Student: The target is a bacterial short-chain dehydrogenase/reductase (SDR), with this sequence: MAPRFAQSGSGSIVNLGSVVGLAPEFGMSVYGATKAYVLFLSQGMNVELAPKGVYVQAVLPAATRTEIWERAGIDLNTIAEVMDVDELVDAALVGYDRREQVTIPPLHVAGRWDSLDEARQGLLSDIRQAQAAERYRPQA

The starting minibinder has 76 residues: GLTFEIDAEYFGDGRVIATVRDENGNELSVYVSITDFVRAGIFLPPEGPNARDLLRVAMKFMIEKDEELRAEFERQ

The predicted pose of the binder on its target:
Amino acid sequence: MAPRFAQSGSGSIVNLGSVVGLAPEFGMSVYGATKAYVLFLSQGMNVELAPKGVYVQAVLPAATRTEIWERAGIDLNTIAEVMDVDELVDAALVGYDRREQVTIPPLHVAGRWDSLDEARQGLLSDIRQAQAAERYRPQA
Amino acid sequence: GLTFEIDAEYFGDGRVIATVRDENGNELSVYVSITDFVRAGIFLPPEGPNARDLLRVAMKFMIEKDEELRAEFERQ
């Protein structure tokens, strides 16, 4: 059965990233790269679709407790901070209602994301150049 | 009391596509994939009277399925 909303040209899209996509330091390079891709795609979709009335949310959880742990025999006691799935969903819905473009439920200091994003945008003001930065060029 | 159905279709390339439907016929789609890139998302049509309830059910399904597929990915 094909979803009807695929043909509507409006609505919402919710994409599931991860905080692992922000931090190679977790040592999950391939998984993290995949989740970094999801975040970039979500932000790009917002640039393209928001003018058309489509909202795109990226949700970035950390470790999440689900029933898969019990079925797989994985010992949750070895993981210090695990969010319950219902709590995660509640937080994601709060972000959705606020139309947040990036919702990071485990991030308790919201300003940290804002600062990171501001610094990224500052970087953009300087990278459209026809020549390499002087520090990378031989002296004349 | 709303009741929800989840109609999931599993593909041989590691994709799962599901429709979450309420008893009034409102629905949305969930996409989860573990191939070269783990992707999970929900496509929600223009808002209707039950969109929030459908979204809650869909988000939970998406997160649980993504975690299930992540665990399989890490065993490889």

Where on the target does it sit?

Tutor: It lays a strand alongside the target's Ser12 to Leu16 and rests a helix against a largely hydrophobic surface that includes Val89, Leu93 and Tyr96. All the structures and binding outcomes we discuss are computed predictions, not measurements. Each variant is compared with the parent sequence, meaning the best design so far.

Student: What does Glu27Asp do? That binder strand residue has no lasting contact with the target.

Tutor: Predicted binding is unchanged. Aspartate finds no steady partner either, so shortening this acidic side chain probably matters little. The parent sequence stays.

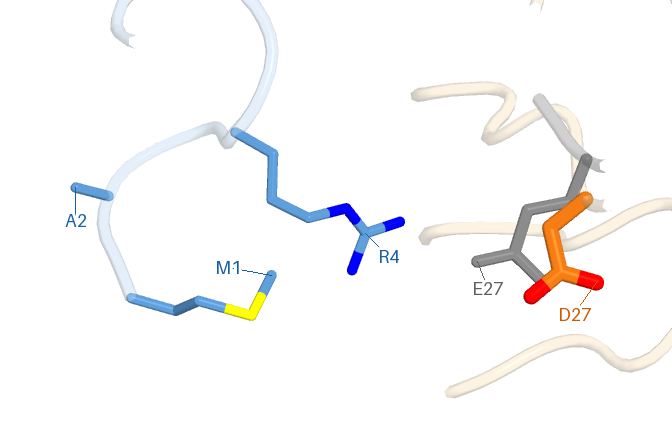
Glu27Asp near target Met1, Ala2 and Arg4, with the old side chain gray, the new one orange and target residues blue. The close-ups each come from a single predicted structure, whose polar contacts are dashed; the description keeps to bonds found in a majority of the models.

Student: Ser29, on the same strand, also lacks a steady partner. What about Ser29Glu?

Tutor: It ranks about level and is not kept. Glutamate reaches the target's Met1, but a contact with a presumably mobile chain end may be worth little.

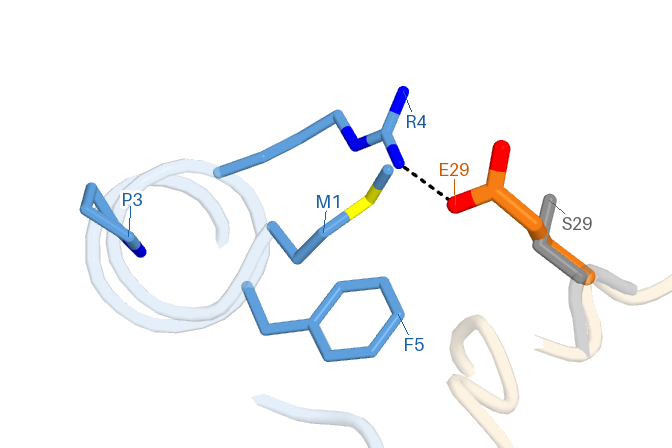
Ser29Glu with target Met1, Pro3, Arg4 and Phe5.

Student: In the binder's helix, Leu55 lies against target Leu93 and Tyr96. How does Leu55Lys fare?

Tutor: Predicted affinity falls sharply. The binder cannot be placed reliably, so there are no new contacts to describe. The likely cost is putting a charge into a hydrophobic patch, where it loses water without gaining a partner.

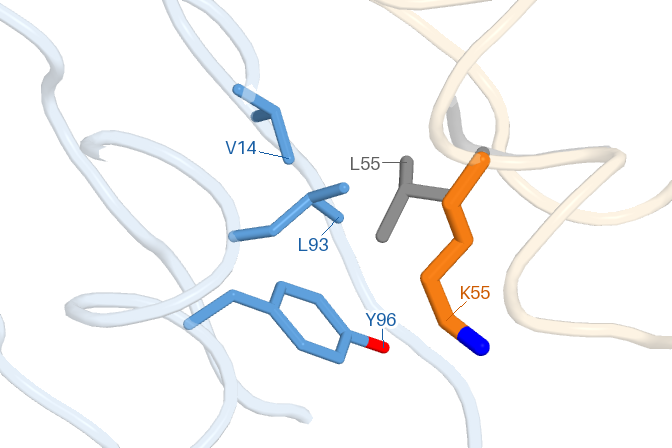
Leu55Lys with target Val14, Leu93 and Tyr96.

Student: And Phe73Tyr, near the end of that helix, where the ring touches target Val30?

Tutor: Predicted binding is essentially the same. Tyrosine still meets Val30, and its hydroxyl seems to add nothing, so phenylalanine stays.

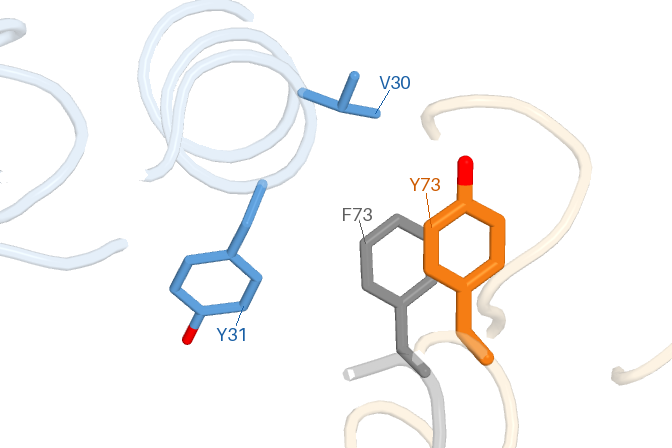
Phe73Tyr with target Val30 and Tyr31.

Student: What if the unengaged Ser29 becomes aromatic, with Ser29Tyr?

Tutor: The ranking hardly moves. The ring only grazes target Phe5. Since neither glutamate nor tyrosine makes a difference, this position appears peripheral.

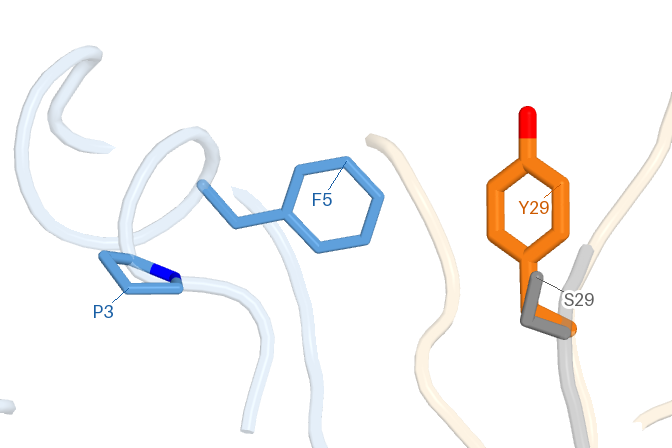
Ser29Tyr with target Pro3 and Phe5.

Student: One variant combines Pro46Tyr and Asp66Glu. The loop proline touches target Ser10, while the helix aspartate contacts target Leu16 and forms a salt bridge with Lys35. What happens?

Tutor: It is predicted to bind better and becomes the parent sequence. Tyr46 only brushes target Ser10 and Gly11, and Glu66 keeps both of the aspartate's partners. Elsewhere, binder Val38 gains contact with target Lys35 and binder Ile42 with target Val14, though some helix contacts drop away. The longer acid may reach the lysine more comfortably, but neither replacement is tested alone, so neither can take the credit.

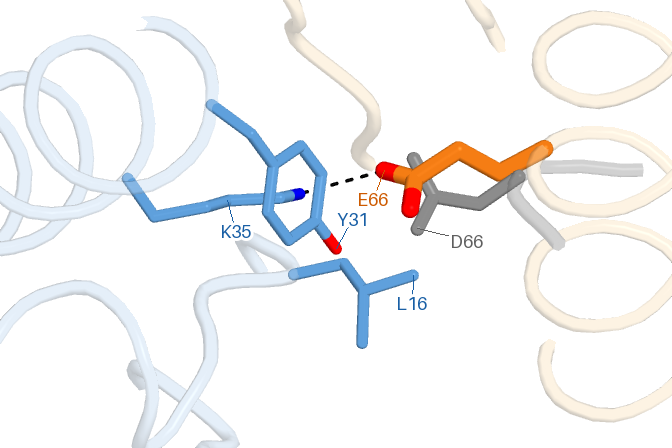
Asp66Glu with target Leu16, Tyr31 and Lys35.

Student: How about Pro45His with Glu68Ala? The binder's Pro45, in the loop just after the pairing strand, rests on target Phe5, and its helix residue Glu68 touches the target's Ile68.

Tutor: That variant ranks lower. Histidine contacts target Arg4 and Phe5, and alanine still touches Ile68, so these contacts don't explain the drop. Losing proline's rigidity could matter, though the two effects cannot be separated here.

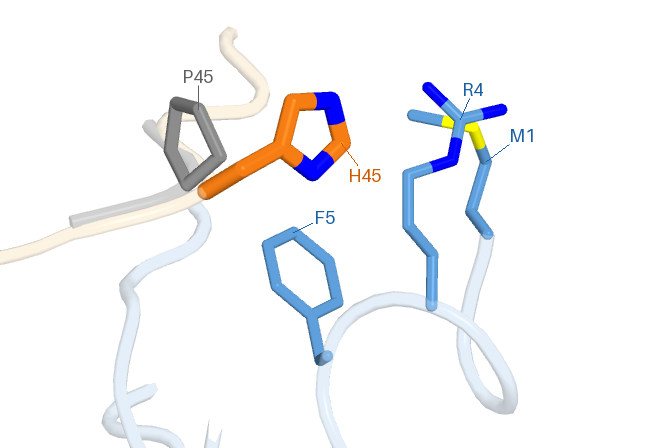
Pro45His with target Met1, Arg4 and Phe5.

Student: In the loop before the pairing strand, binder Val38 touches target Tyr31 and Lys35. What comes of Val38Phe?

Tutor: Predicted affinity rises greatly, and Phe38 joins the parent sequence. It lies against target Tyr31 and Thr34 and makes a backbone hydrogen bond to Lys35, while binder Glu66 gains a hydrogen bond to that same Tyr31. The broad ring probably covers this face of the target helix more fully than valine can.

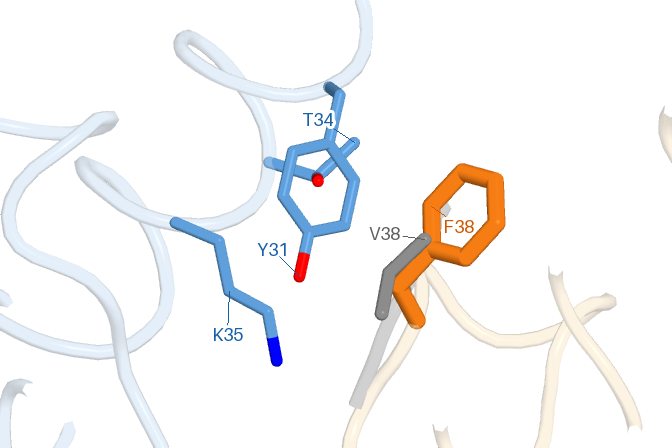
Val38Phe with target Tyr31, Thr34 and Lys35.

Student: With that phenylalanine against target Tyr31 and Thr34, what does Phe38Tyr do?

Tutor: It leaves predicted binding unchanged. Tyrosine makes the same contacts, including the backbone hydrogen bond, which suggests that the ring is what counts. Phe38 is retained.

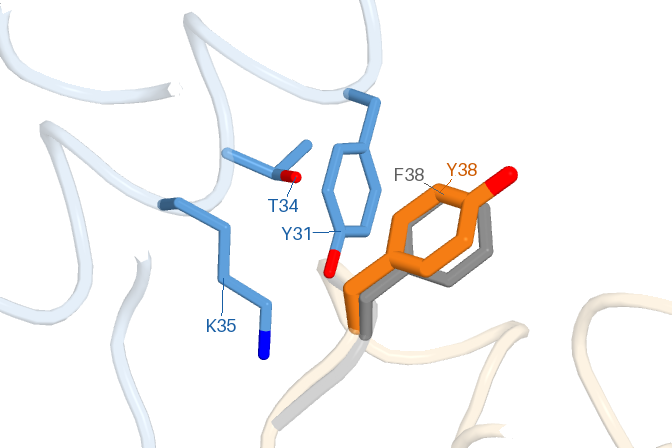
Phe38Tyr with target Tyr31, Thr34 and Lys35.

Student: Arg39 begins the binder's pairing strand and leans on target Tyr37. And Arg39Met?

Tutor: It ranks alongside the parent sequence, so arginine stays. Methionine touches the target's Tyr37, Val38 and Leu41, but the binder's helix loses some contacts. These changes may offset each other; touching more residues need not improve a design.

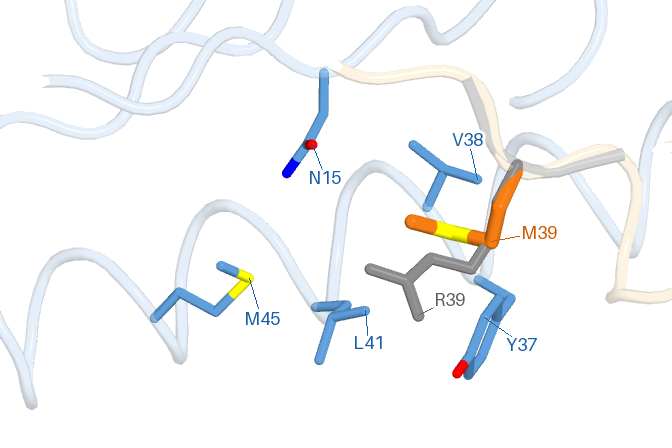
Arg39Met with target Asn15, Tyr37, Val38, Leu41 and Met45.

Student: Gly41, in the middle of that strand, only skims target Val14 and Asn15. How does Gly41Thr do?

Tutor: Predicted affinity increases, and this replacement is carried forward. Threonine makes a hydrogen bond to target Asn15, and binder Leu44 gains packing against target Ser12. Beta-branched residues also favor strand geometry more than flexible glycine does, so both the new bond and a steadier strand may contribute.

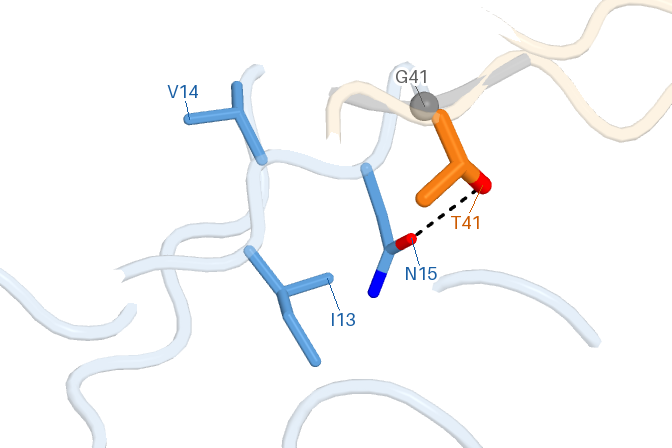
Gly41Thr with target Ile13, Val14 and Asn15.

Student: What about Leu55Phe with Arg56Tyr in the helix? The leucine meets target Leu93 and Tyr96, and the arginine touches target Leu93 and forms a salt bridge with Asp90.

Tutor: This variant is predicted to bind far worse. Phe55 contacts target Val14, Ala92, Leu93 and Tyr96, while Tyr56 meets target Val89 and the salt bridge is gone. The binder's Ile42 and Leu44 also lose packing. Two bulky rings may crowd the interface, and the lost charge pair may cost something too, but the blame cannot be divided between them.

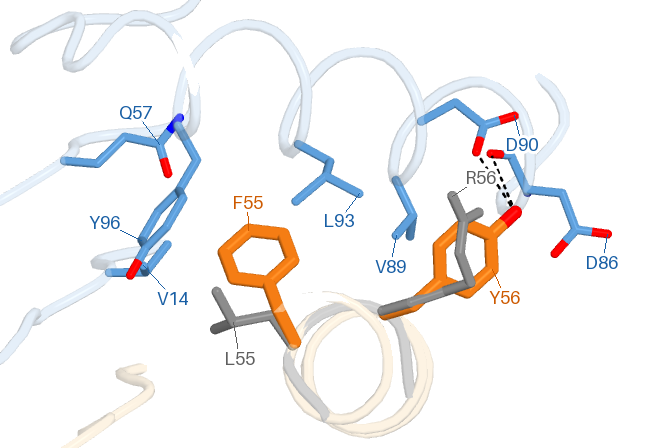
Leu55Phe and Arg56Tyr with target Val14, Val89, Asp90, Leu93 and Tyr96.

Student: And Glu68Tyr, where the binder's glutamate touches the target's Ile68?

Tutor: Predicted affinity holds steady. Tyrosine touches the same isoleucine, so this contact seems not to need an acid or to reward a ring. Glutamate stays.

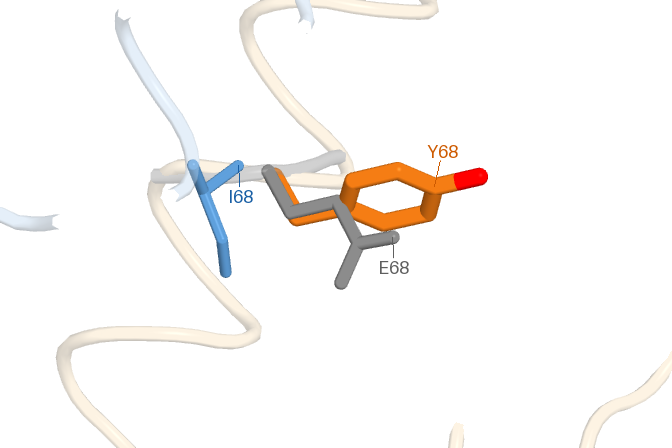
Glu68Tyr with target Ile68.

Student: How does Leu55Met affect the leucine's place against target Leu93 and Tyr96?

Tutor: There is no real change in predicted binding, and leucine stays. Methionine keeps both contacts and adds target Val14. Being flexible and hydrophobic, it can probably adapt to the patch without the penalty of lysine's charge.

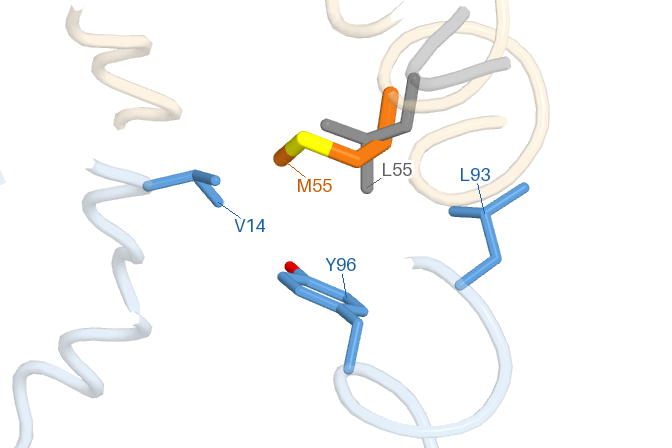
Leu55Met with target Val14, Leu93 and Tyr96.

Student: The binder's strand residue Ile42 sits against target Val14, and their backbones share a hydrogen bond. What does Ile42Trp do?

Tutor: Predicted binding is severely reduced. Tryptophan touches target Ile13 instead, and the backbone bond to Val14 is lost. Binder Arg39 and Leu44 also lose their packing against target Tyr37 and Ser12, respectively. The large indole probably cannot fit without disturbing the strand pairing.

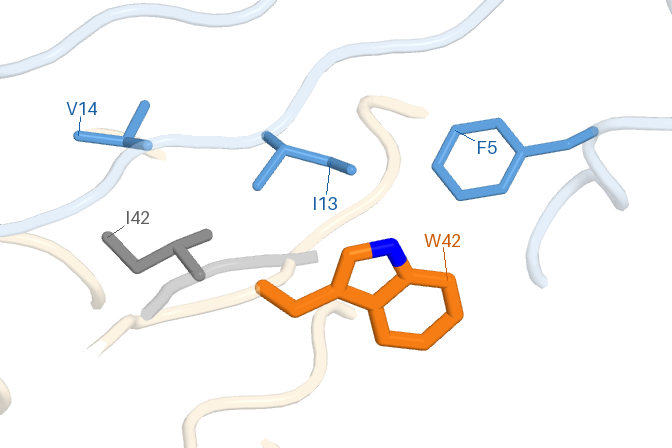
Ile42Trp with target Phe5, Ile13 and Val14.

Student: Consider Ala40Val with Glu68Phe. The strand alanine touches target Leu16 and hydrogen bonds to it, backbone to backbone, while the glutamate contacts target Ile68.

Tutor: The pair ranks about the same and is not adopted. Valine preserves both interactions with Leu16, and phenylalanine still meets Ile68. A modest increase in size at position 40 appears compatible with the strand pairing.

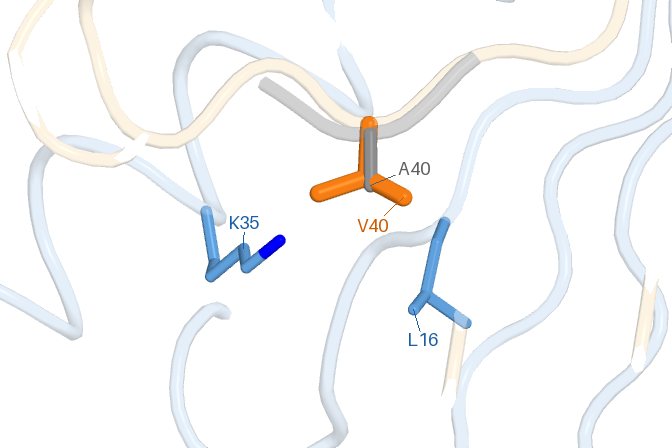
Ala40Val with target Leu16 and Lys35.

Student: What of Leu2Gln with Ala71Glu? Neither the binder's loop leucine nor its helix alanine has a regular target contact.

Tutor: Predicted binding is unchanged, as is the parent sequence. Gln2 remains unengaged and Glu71 makes only glancing contact with target Ile68, so both probably lie outside the part of the interface that matters.

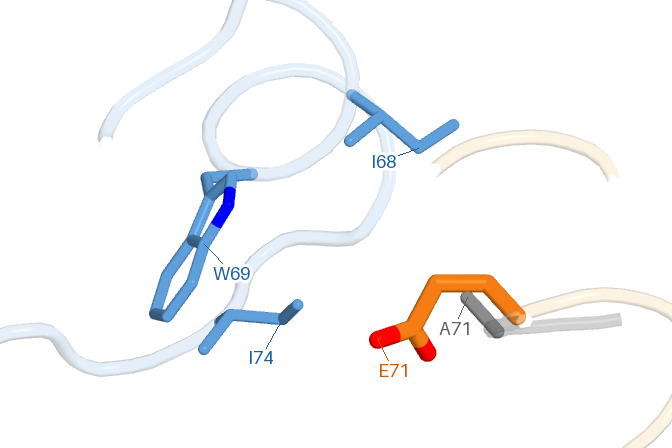
Ala71Glu with target Ile68, Trp69 and Ile74.

Student: And Pro45Met, at the loop proline that rests on target Phe5?

Tutor: Predicted affinity decreases. Methionine still touches Phe5, but binder Leu44 loses its packing against target Ser12. Both variants that remove this proline rank lower, which suggests that its constrained backbone helps shape the exit from the strand.

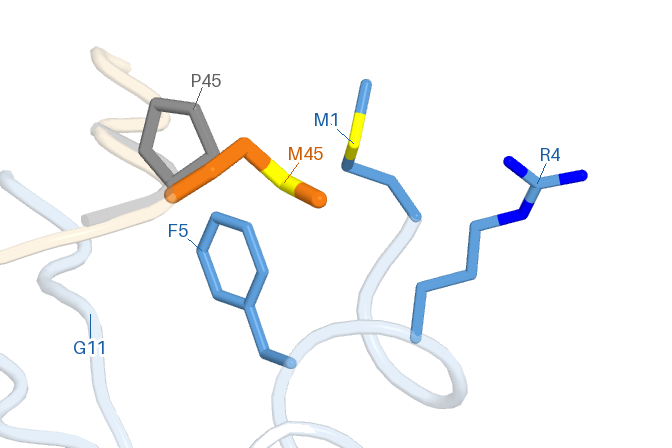
Pro45Met with target Met1, Arg4, Phe5 and Gly11.

Student: Which design ranks highest overall?

Tutor: The one carrying Val38Phe, Gly41Thr, Pro46Tyr and Asp66Glu. It is predicted to bind far better than the start, and its interface is modelled with confidence: GLTFEIDAEYFGDGRVIATVRDENGNELSVYVSITDFFRATIFLPYEGPNARDLLRVAMKFMIEKEEELRAEFERQ

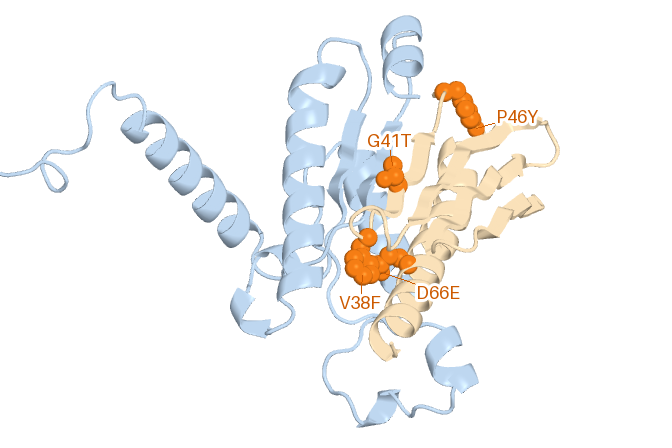
The whole final complex, with the target pale blue, the binder pale orange and side chains that differ from the start as orange spheres.

Student: So what does this target want from a binder?

Tutor: The predictions favor a strand whose positions 40, 42 and 44 pair with the backbones of target Leu16, Val14 and Ser12. Alanine or valine suits position 40, isoleucine suits 42, and threonine at 41 adds a hydrogen bond to target Asn15. Before the strand, they favor an aromatic ring at 38 against target Tyr31 and Thr34, and after it, proline at 45 beside target Phe5.

On the binder's helix, they favor leucine or methionine at 55. The best design also has hydrophobic contacts through Met59, Met62 and Ile63, although these are never varied. Around them, binder Arg52, Arg56, Lys60 and Glu66 form salt bridges with target Asp97, Asp90, Asp86 and Lys35, respectively.

The predictions argue against lysine at 55, tryptophan at 42, paired aromatic rings at 55 and 56, and giving up Pro45. They show little reward for the replacements at peripheral binder positions such as 27, 29, 68 and 73.